A binder for the BRCT domain of DNA ligase from Hamiltonella defensa subsp. Acyrthosiphon pisum faces a chemically mixed site. Hydrophobic side chains lie among acidic and basic ones, spread across helices and loops, so covering the nonpolar surface risks stripping water from charged groups without giving them a partner.

Target sequence: KPNHPFRDKTVVLTGSLNAFTRDDLKAHLISLGAKVSGSVSKKTDFLIAGENPGSKAQKAEKSGIKIMNEPELIEFLKALKPEGTKV

Starting binder, a nanobody (VHH): EVQLVESGGGLVKPGGSLRLSCAASGFDFDGAADAWFRQAPGKEREFVSAISLSGSTEYADSVKGRFTISRDNAKNSLYLQMNSLRAEDTAVYYCARAYLSYKDFGEEYFDYWGQGTLVTVSS

Predicted structure:
Amino acid sequence: KPNHPFRDKTVVLTGSLNAFTRDDLKAHLISLGAKVSGSVSKKTDFLIAGENPGSKAQKAEKSGIKIMNEPELIEFLKALKPEGTKV
Amino acid sequence: EVQLVESGGGLVKPGGSLRLSCAASGFDFDGAADAWFRQAPGKEREFVSAISLSGSTEYADSVKGRFTISRDNAKNSLYLQMNSLRAEDTAVYYCARAYLSYKDFGEEYFDYWGQGTLVTVSS
Repeated sequence: KPNHPFRDKTVVLTGSLNAFTRDDLKAHLISLGAKVSGSVSKKTDFLIAGENPGSKAQKAEKSGIKIMNEPELIEFLKALKPEGTKV
Repeated sequence: EVQLVESGGGLVKPGGSLRLSCAASGFDFDGAADAWFRQAPGKEREFVSAISLSGSTEYADSVKGRFTISRDNAKNSLYLQMNSLRAEDTAVYYCARAYLSYKDFGEEYFDYWGQGTLVTVSS
């Protein structure tokens, strides 16, 4: 959690998710130290856009907020996965 | 370095009970999902049970009503309470942790695995 790129970042989720449930993804982001908000603001650091993301994605785009779709988020998180013992 | 270490396996008679534990160490995050899998001699490893980060649980049909998964995040431990054990439950049991919060519990979604603990159910 310390020094994770999501630590102390404000994240907005929008649209429909295929790989994740919304509740589990929220819990995961919070466990990494993020704040998950329902609306896009000047404090928003990332928007995670599922399918049909609607006006929140448009607002984030116009505001220059970093937007990730589900595949991009998965790649981003996988790149930061801690090493461990594999079977 | 991250590790998952299972314990609590052993020999038990049919109808008996065992409680498996899995200690997680070295992780700087909670698991997005934690699960138990098992592999009987000569068989493919199969899903037993999972618990998501939000607390939702899933069970394989063969163990529903007999096994209970639980997790104590404060102790970094995952548990499997196994009741009404049968000979077909004989297997090496593995705990597994997924880094990402996938809604599916296929073996391919789990990134970290323990070395396993043997459960033998025999008369």

All structures and outcomes described here are computed predictions, and none has been tested in the laboratory. Residues are numbered sequentially along each chain, not by an antibody scheme. Each variant is made from and compared with the baseline, the best design up to that point.

F105Y, in the binder's CDR3, is predicted to be tolerated, with no real change from the starting design. Neither phenylalanine nor tyrosine keeps a steady contact with the target, so the added hydroxyl has no evident partner there. The baseline keeps Phe105.

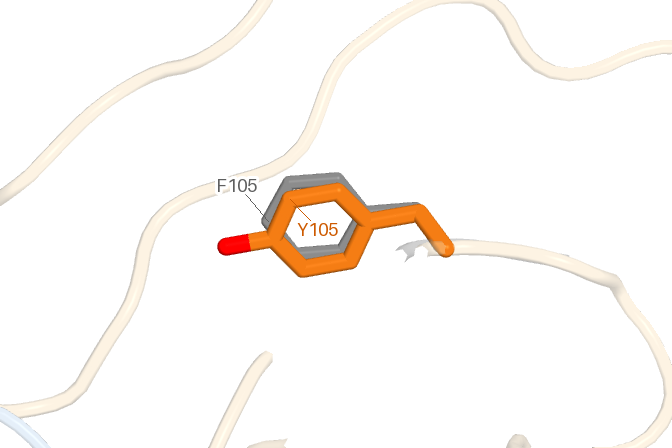
F105Y is shown with no target residue near enough to draw; in the close-ups the old side chain is gray, the new one orange and target residues blue. In every panel, a dashed line is a polar contact in that particular model; a bond that most other predictions lack is treated as absent in the text.

Y99K, also in CDR3, is expected to leave affinity about the same. Binder Tyr99 rests against target Leu77, Lys81 and Pro82 and hydrogen bonds through its backbone to His28, whereas lysine only grazes His28. The binder shifts position: its Ser101 gains a backbone hydrogen bond to target His28, and its Asp111 loses a salt bridge to target Lys81. The rearrangement may compensate for the missing ring, but Tyr99 stays.

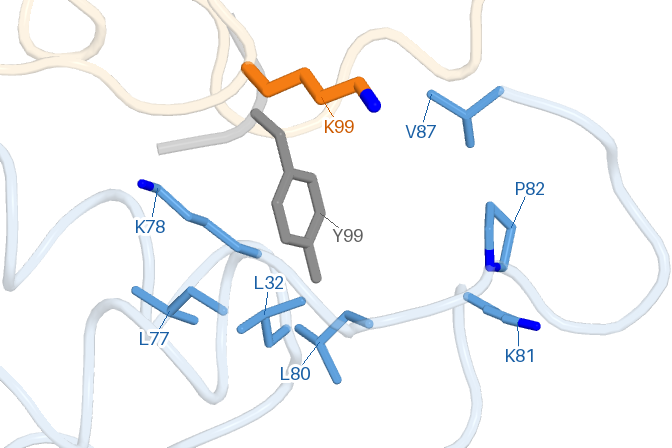
Y99K is shown with target Leu32, Leu77, Lys78, Leu80, Lys81 and Pro82.

At the neighboring position, L100E is predicted to destabilize the complex. Binder Leu100 lies against target Phe20, Leu77 and Lys78. The variant yields no reliable binding geometry, so its contacts cannot be read, but a plausible cause is the cost of moving a carboxylate from water onto a largely nonpolar patch. The substitution is dropped.

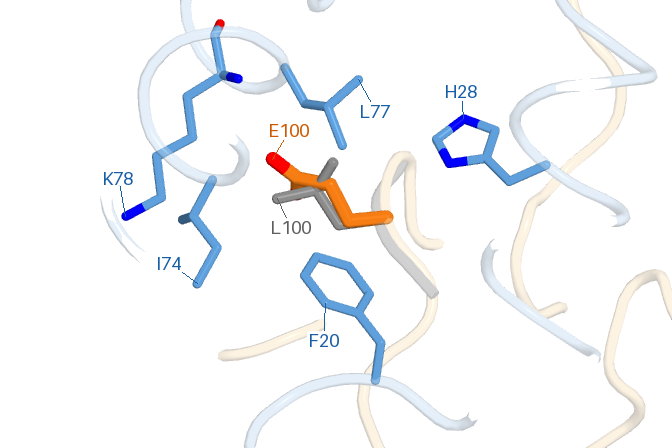
L100E is shown with target Phe20, His28, Ile74, Leu77 and Lys78.

D30Y, in CDR1, is predicted to be neutral. Exchanging a small acid for a large aromatic is a considerable chemical change, yet neither engages the target persistently. The baseline is unchanged.

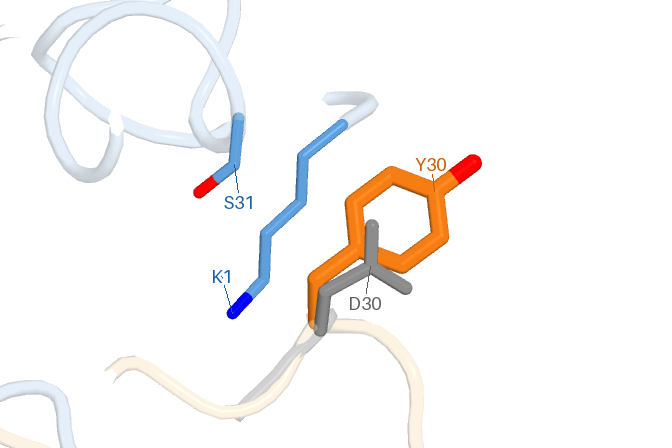
D30Y is shown with target Lys1 and Ser31.

In CDR2, S52A is predicted to be tolerated. Binder Ser52 hydrogen bonds to target Asp24, which alanine, having no hydroxyl, merely brushes. The backbone hydrogen bond from binder Ser54 to the same aspartate also disappears. These bonds appear to contribute little on balance, perhaps because water can replace them. Ser52 is retained.

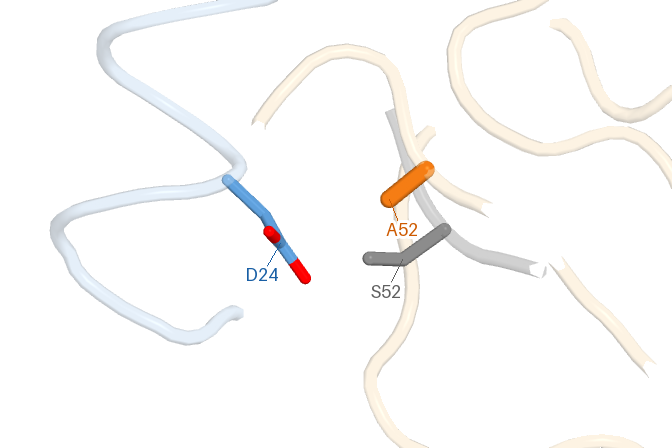
S52A is shown beside target Asp24.

D111E, in CDR3, is expected neither to enhance nor to reduce affinity. The longer glutamate still lies against target Lys81 but does not form the aspartate's salt bridge with it, which suggests that this ion pair is dispensable. The substitution is not adopted.

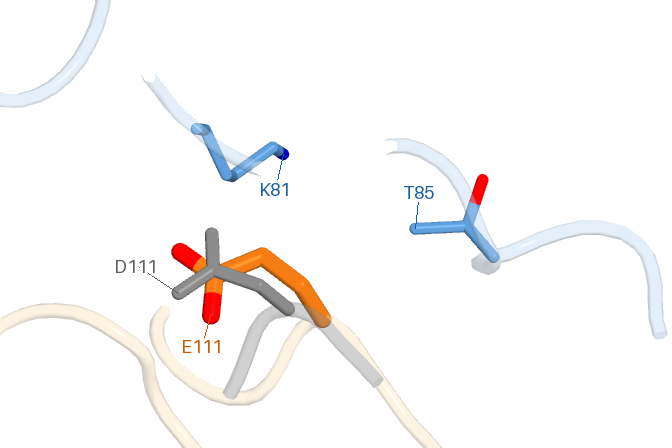
D111E is shown with target Lys81 and Thr85.

Y112E is predicted to leave the complex about as stable as before. In CDR3, Tyr112 hydrogen bonds to the backbone of target Pro82 and touches Gly84, while glutamate holds no lasting contact. Binder Tyr99 also parts from target Leu77. Elsewhere, binder Asp30 forms a salt bridge with target Lys1 and binder Lys103 settles against target Asn18, possibly offsetting the losses. The starting design remains the baseline.

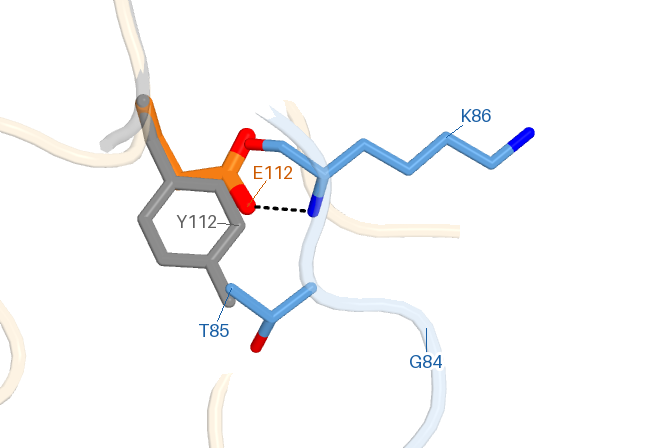
Y112E is shown with target Gly84, Thr85 and Lys86, with the old binder superimposed on the new pose.

S56R, in CDR2, is predicted to stabilize the complex greatly. Serine has no steady contact here, whereas arginine lies along target Thr21 and forms a salt bridge with Asp24. That aspartate also gains a hydrogen bond from binder Ser101 and loses the one from the backbone of binder Ser54. The benefit probably comes from a side chain long enough to bring positive charge to a carboxylate that the binder had met with neutral groups. This variant becomes the baseline.

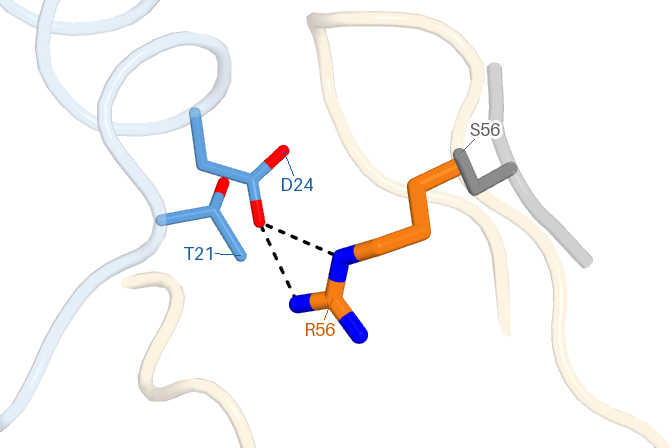
S56R is shown with target Thr21 and Asp24.

R56K is expected to reduce affinity relative to this new baseline. Lysine preserves the charge but maintains neither the salt bridge to target Asp24 nor the contact with Thr21. Charge alone thus seems insufficient, and the longer reach and flat, hydrogen-bonding guanidinium group of arginine probably matter. Arg56 is carried forward.

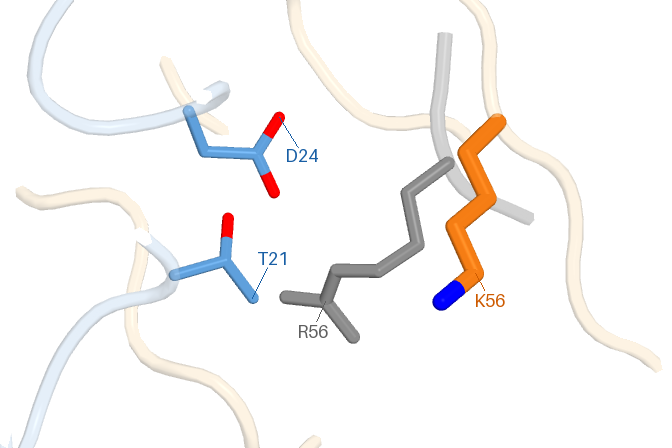
R56K is shown with target Thr21 and Asp24.

For D28E, in CDR1, the predicted effect is negligible. Aspartate makes only glancing contact with target Pro82, and glutamate leans on target Pro2 instead. Either acid appears acceptable, and Asp28 stays.

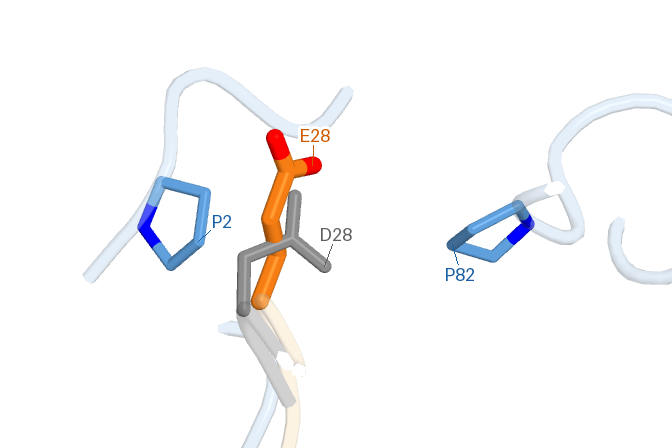
D28E is shown with target Pro2 and Pro82.

Y112F is predicted to be tolerated. Removing the hydroxyl ends the hydrogen bond to the backbone of target Pro82, and the ring leaves Lys81 to lie along Pro82, Glu83, Gly84 and Thr85. Binder Asp111 and Trp113 gain backbone hydrogen bonds to target Thr85, and Trp113 meets target Val87, while binder Val2 loses touch with target Gly84. This target segment seems to accommodate several arrangements about equally well. The baseline keeps Tyr112.

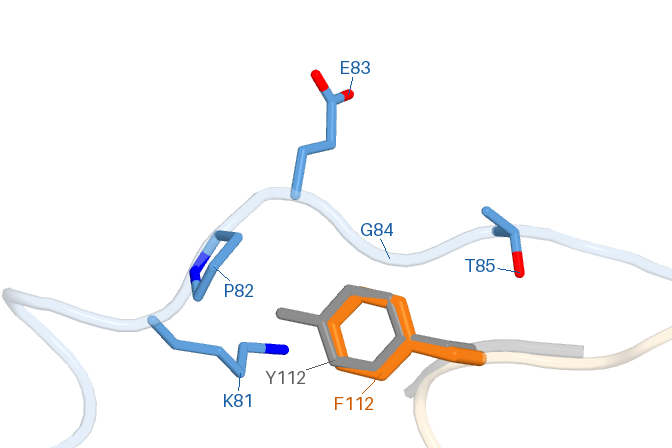
Y112F is shown with the target segment from Lys81 to Thr85.

Y99R is predicted to be damaging. Arginine still touches target Pro82 and hydrogen bonds to the backbone of Lys78, but it gives up the tyrosine's contacts with Leu77, Lys81 and His28. Binder Phe29, Ala32 and Lys103 also separate from target Pro82, His28 and Thr21, respectively, although binder Ser54 regains its backbone bond to target Asp24. Since lysine is tolerated here in the starting design, neither positive charge nor loss of the ring fully explains the result; the wider loss of packing may be the difference. The variant is set aside.

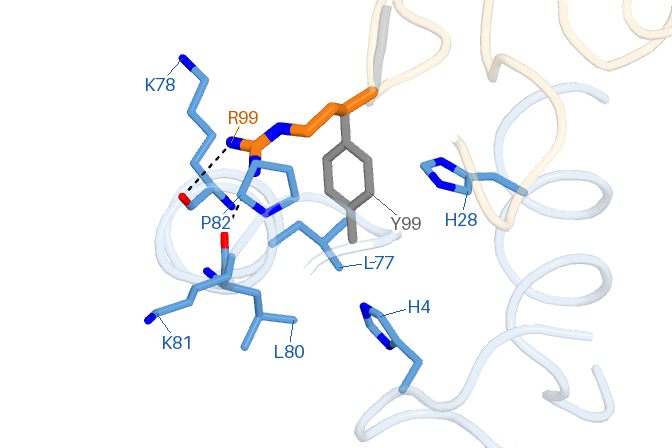
Y99R is shown with target His28, Leu77, Lys78, Leu80, Lys81 and Pro82.

Y99W is expected to enhance affinity. Tryptophan keeps the backbone hydrogen bond to target His28 and the packing against Lys81 and Pro82. It also reaches Leu32 and Leu80 and hydrogen bonds to the backbone of Leu77. The larger indole probably fills this nonpolar recess more completely while offering its NH to a main-chain carbonyl. In CDR1, binder Asp28 gains a hydrogen bond to target Asn3, backbone to backbone. The baseline is now S56R+Y99W.

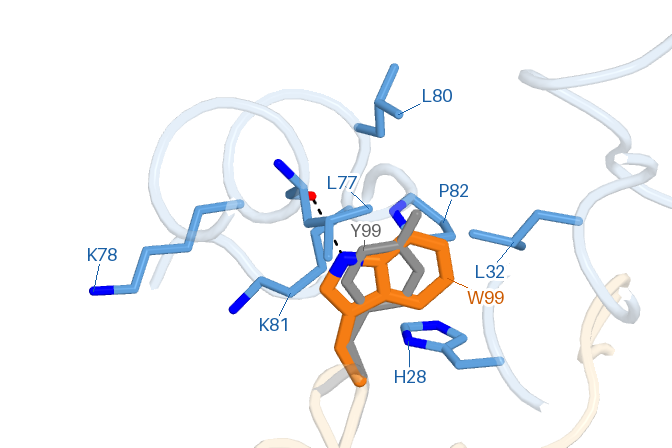
Y99W is shown with target His28, Leu32, Leu77, Leu80, Lys81 and Pro82.

L100I is predicted to be advantageous. In this baseline leucine touches target Leu77 and Lys78, and isoleucine keeps both while recovering contact with Phe20. The adjoining CDR3 residues adjust: Ser101 moves its hydrogen bond from target Asp24 to His28, Tyr102 moves from target Ala19 to Ile74, and Lys103 loses a bond to the backbone of target Leu17. Because the side chains are isomers, the gain likely reflects shape, with branching nearer the backbone helping to seat the loop. Ile100 joins the baseline.

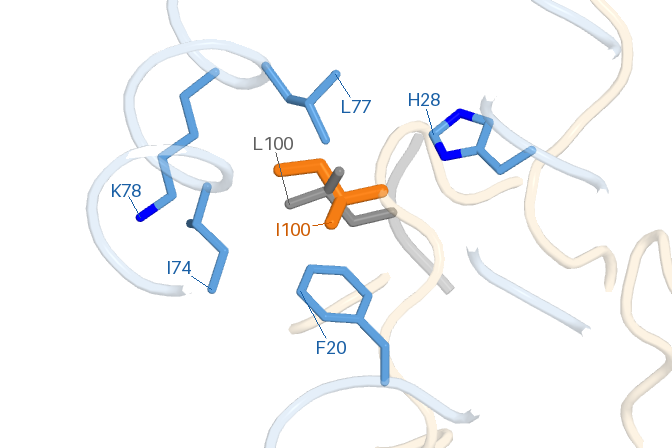
L100I is shown with target Phe20, His28, Ile74, Leu77 and Lys78.

D28G is predicted to destabilize the complex. Binder Asp28 rests on target Asn3 and pairs with its backbone, and glycine does neither. Binder Ala32 and Trp99 lose contact with target His28 and Leu32, respectively, while framework Val2 trades packing on target Gly84 for backbone bonds to Glu83 and Thr85. A backbone bond needs no particular side chain and glutamate is tolerated in an earlier baseline, so glycine's flexibility may be loosening CDR1. Asp28 is kept.

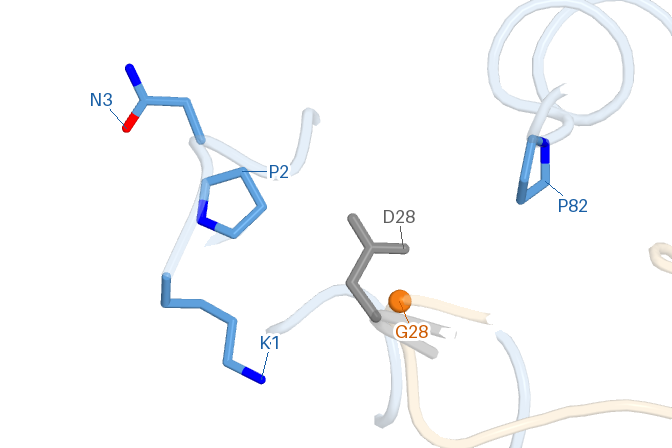
D28G is shown with target Lys1, Pro2, Asn3 and Pro82.

With S101Y, in CDR3, the expected result is reduced affinity. Serine fits against target Asp24 and His28 and hydrogen bonds to the histidine, whereas tyrosine only skims Phe20 and Asp24. The ring is probably too bulky for this space and holds its hydroxyl too far out to replace the bond. Ser101 remains.

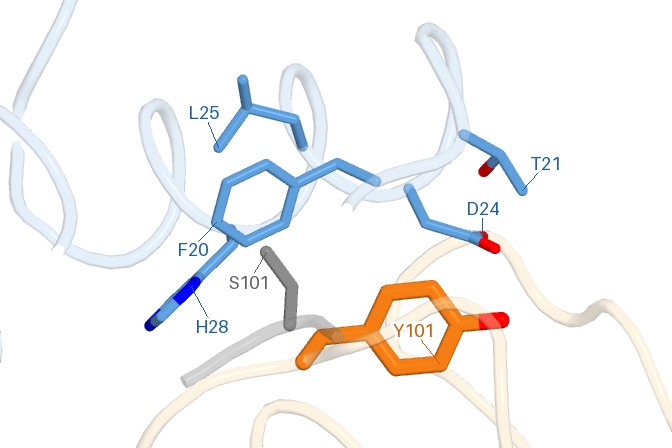
S101Y is shown with target Phe20, Thr21, Asp24, Leu25 and His28.

The best design overall is S56R+Y99W+L100I. It is predicted to form a far more stable complex than the starting design, and its interface is modelled with confidence.

Final sequence: EVQLVESGGGLVKPGGSLRLSCAASGFDFDGAADAWFRQAPGKEREFVSAISLSGRTEYADSVKGRFTISRDNAKNSLYLQMNSLRAEDTAVYYCARAWISYKDFGEEYFDYWGQGTLVTVSS

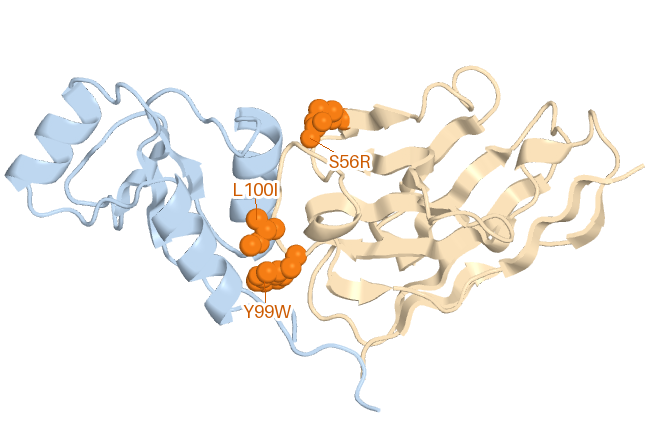
The whole final complex is shown with the target in pale blue, the binder in pale orange and the side chains of S56R+Y99W+L100I as orange spheres.

The predictions favor an interface carried by CDR2 and CDR3, with each side chain matched to the local chemistry. In CDR2 they favor arginine at position 56, reaching target Thr21 and Asp24. In CDR3 they favor tryptophan at 99, against target Leu32, Leu80, Lys81 and Pro82; a branched nonpolar residue at 100, preferably isoleucine, against target Phe20, Leu77 and Lys78; and a small polar residue such as serine at 101, beside target His28. Binder Asp28 appears to support these from CDR1. The substitutions tried at binder positions 30, 52, 105, 111 and 112 make little predicted difference, even where a hydrogen bond or salt bridge is lost. The choices that the predictions disfavor are serine or lysine at 56, arginine at 99, glutamate at 100, a bulky tyrosine at 101 and glycine at 28.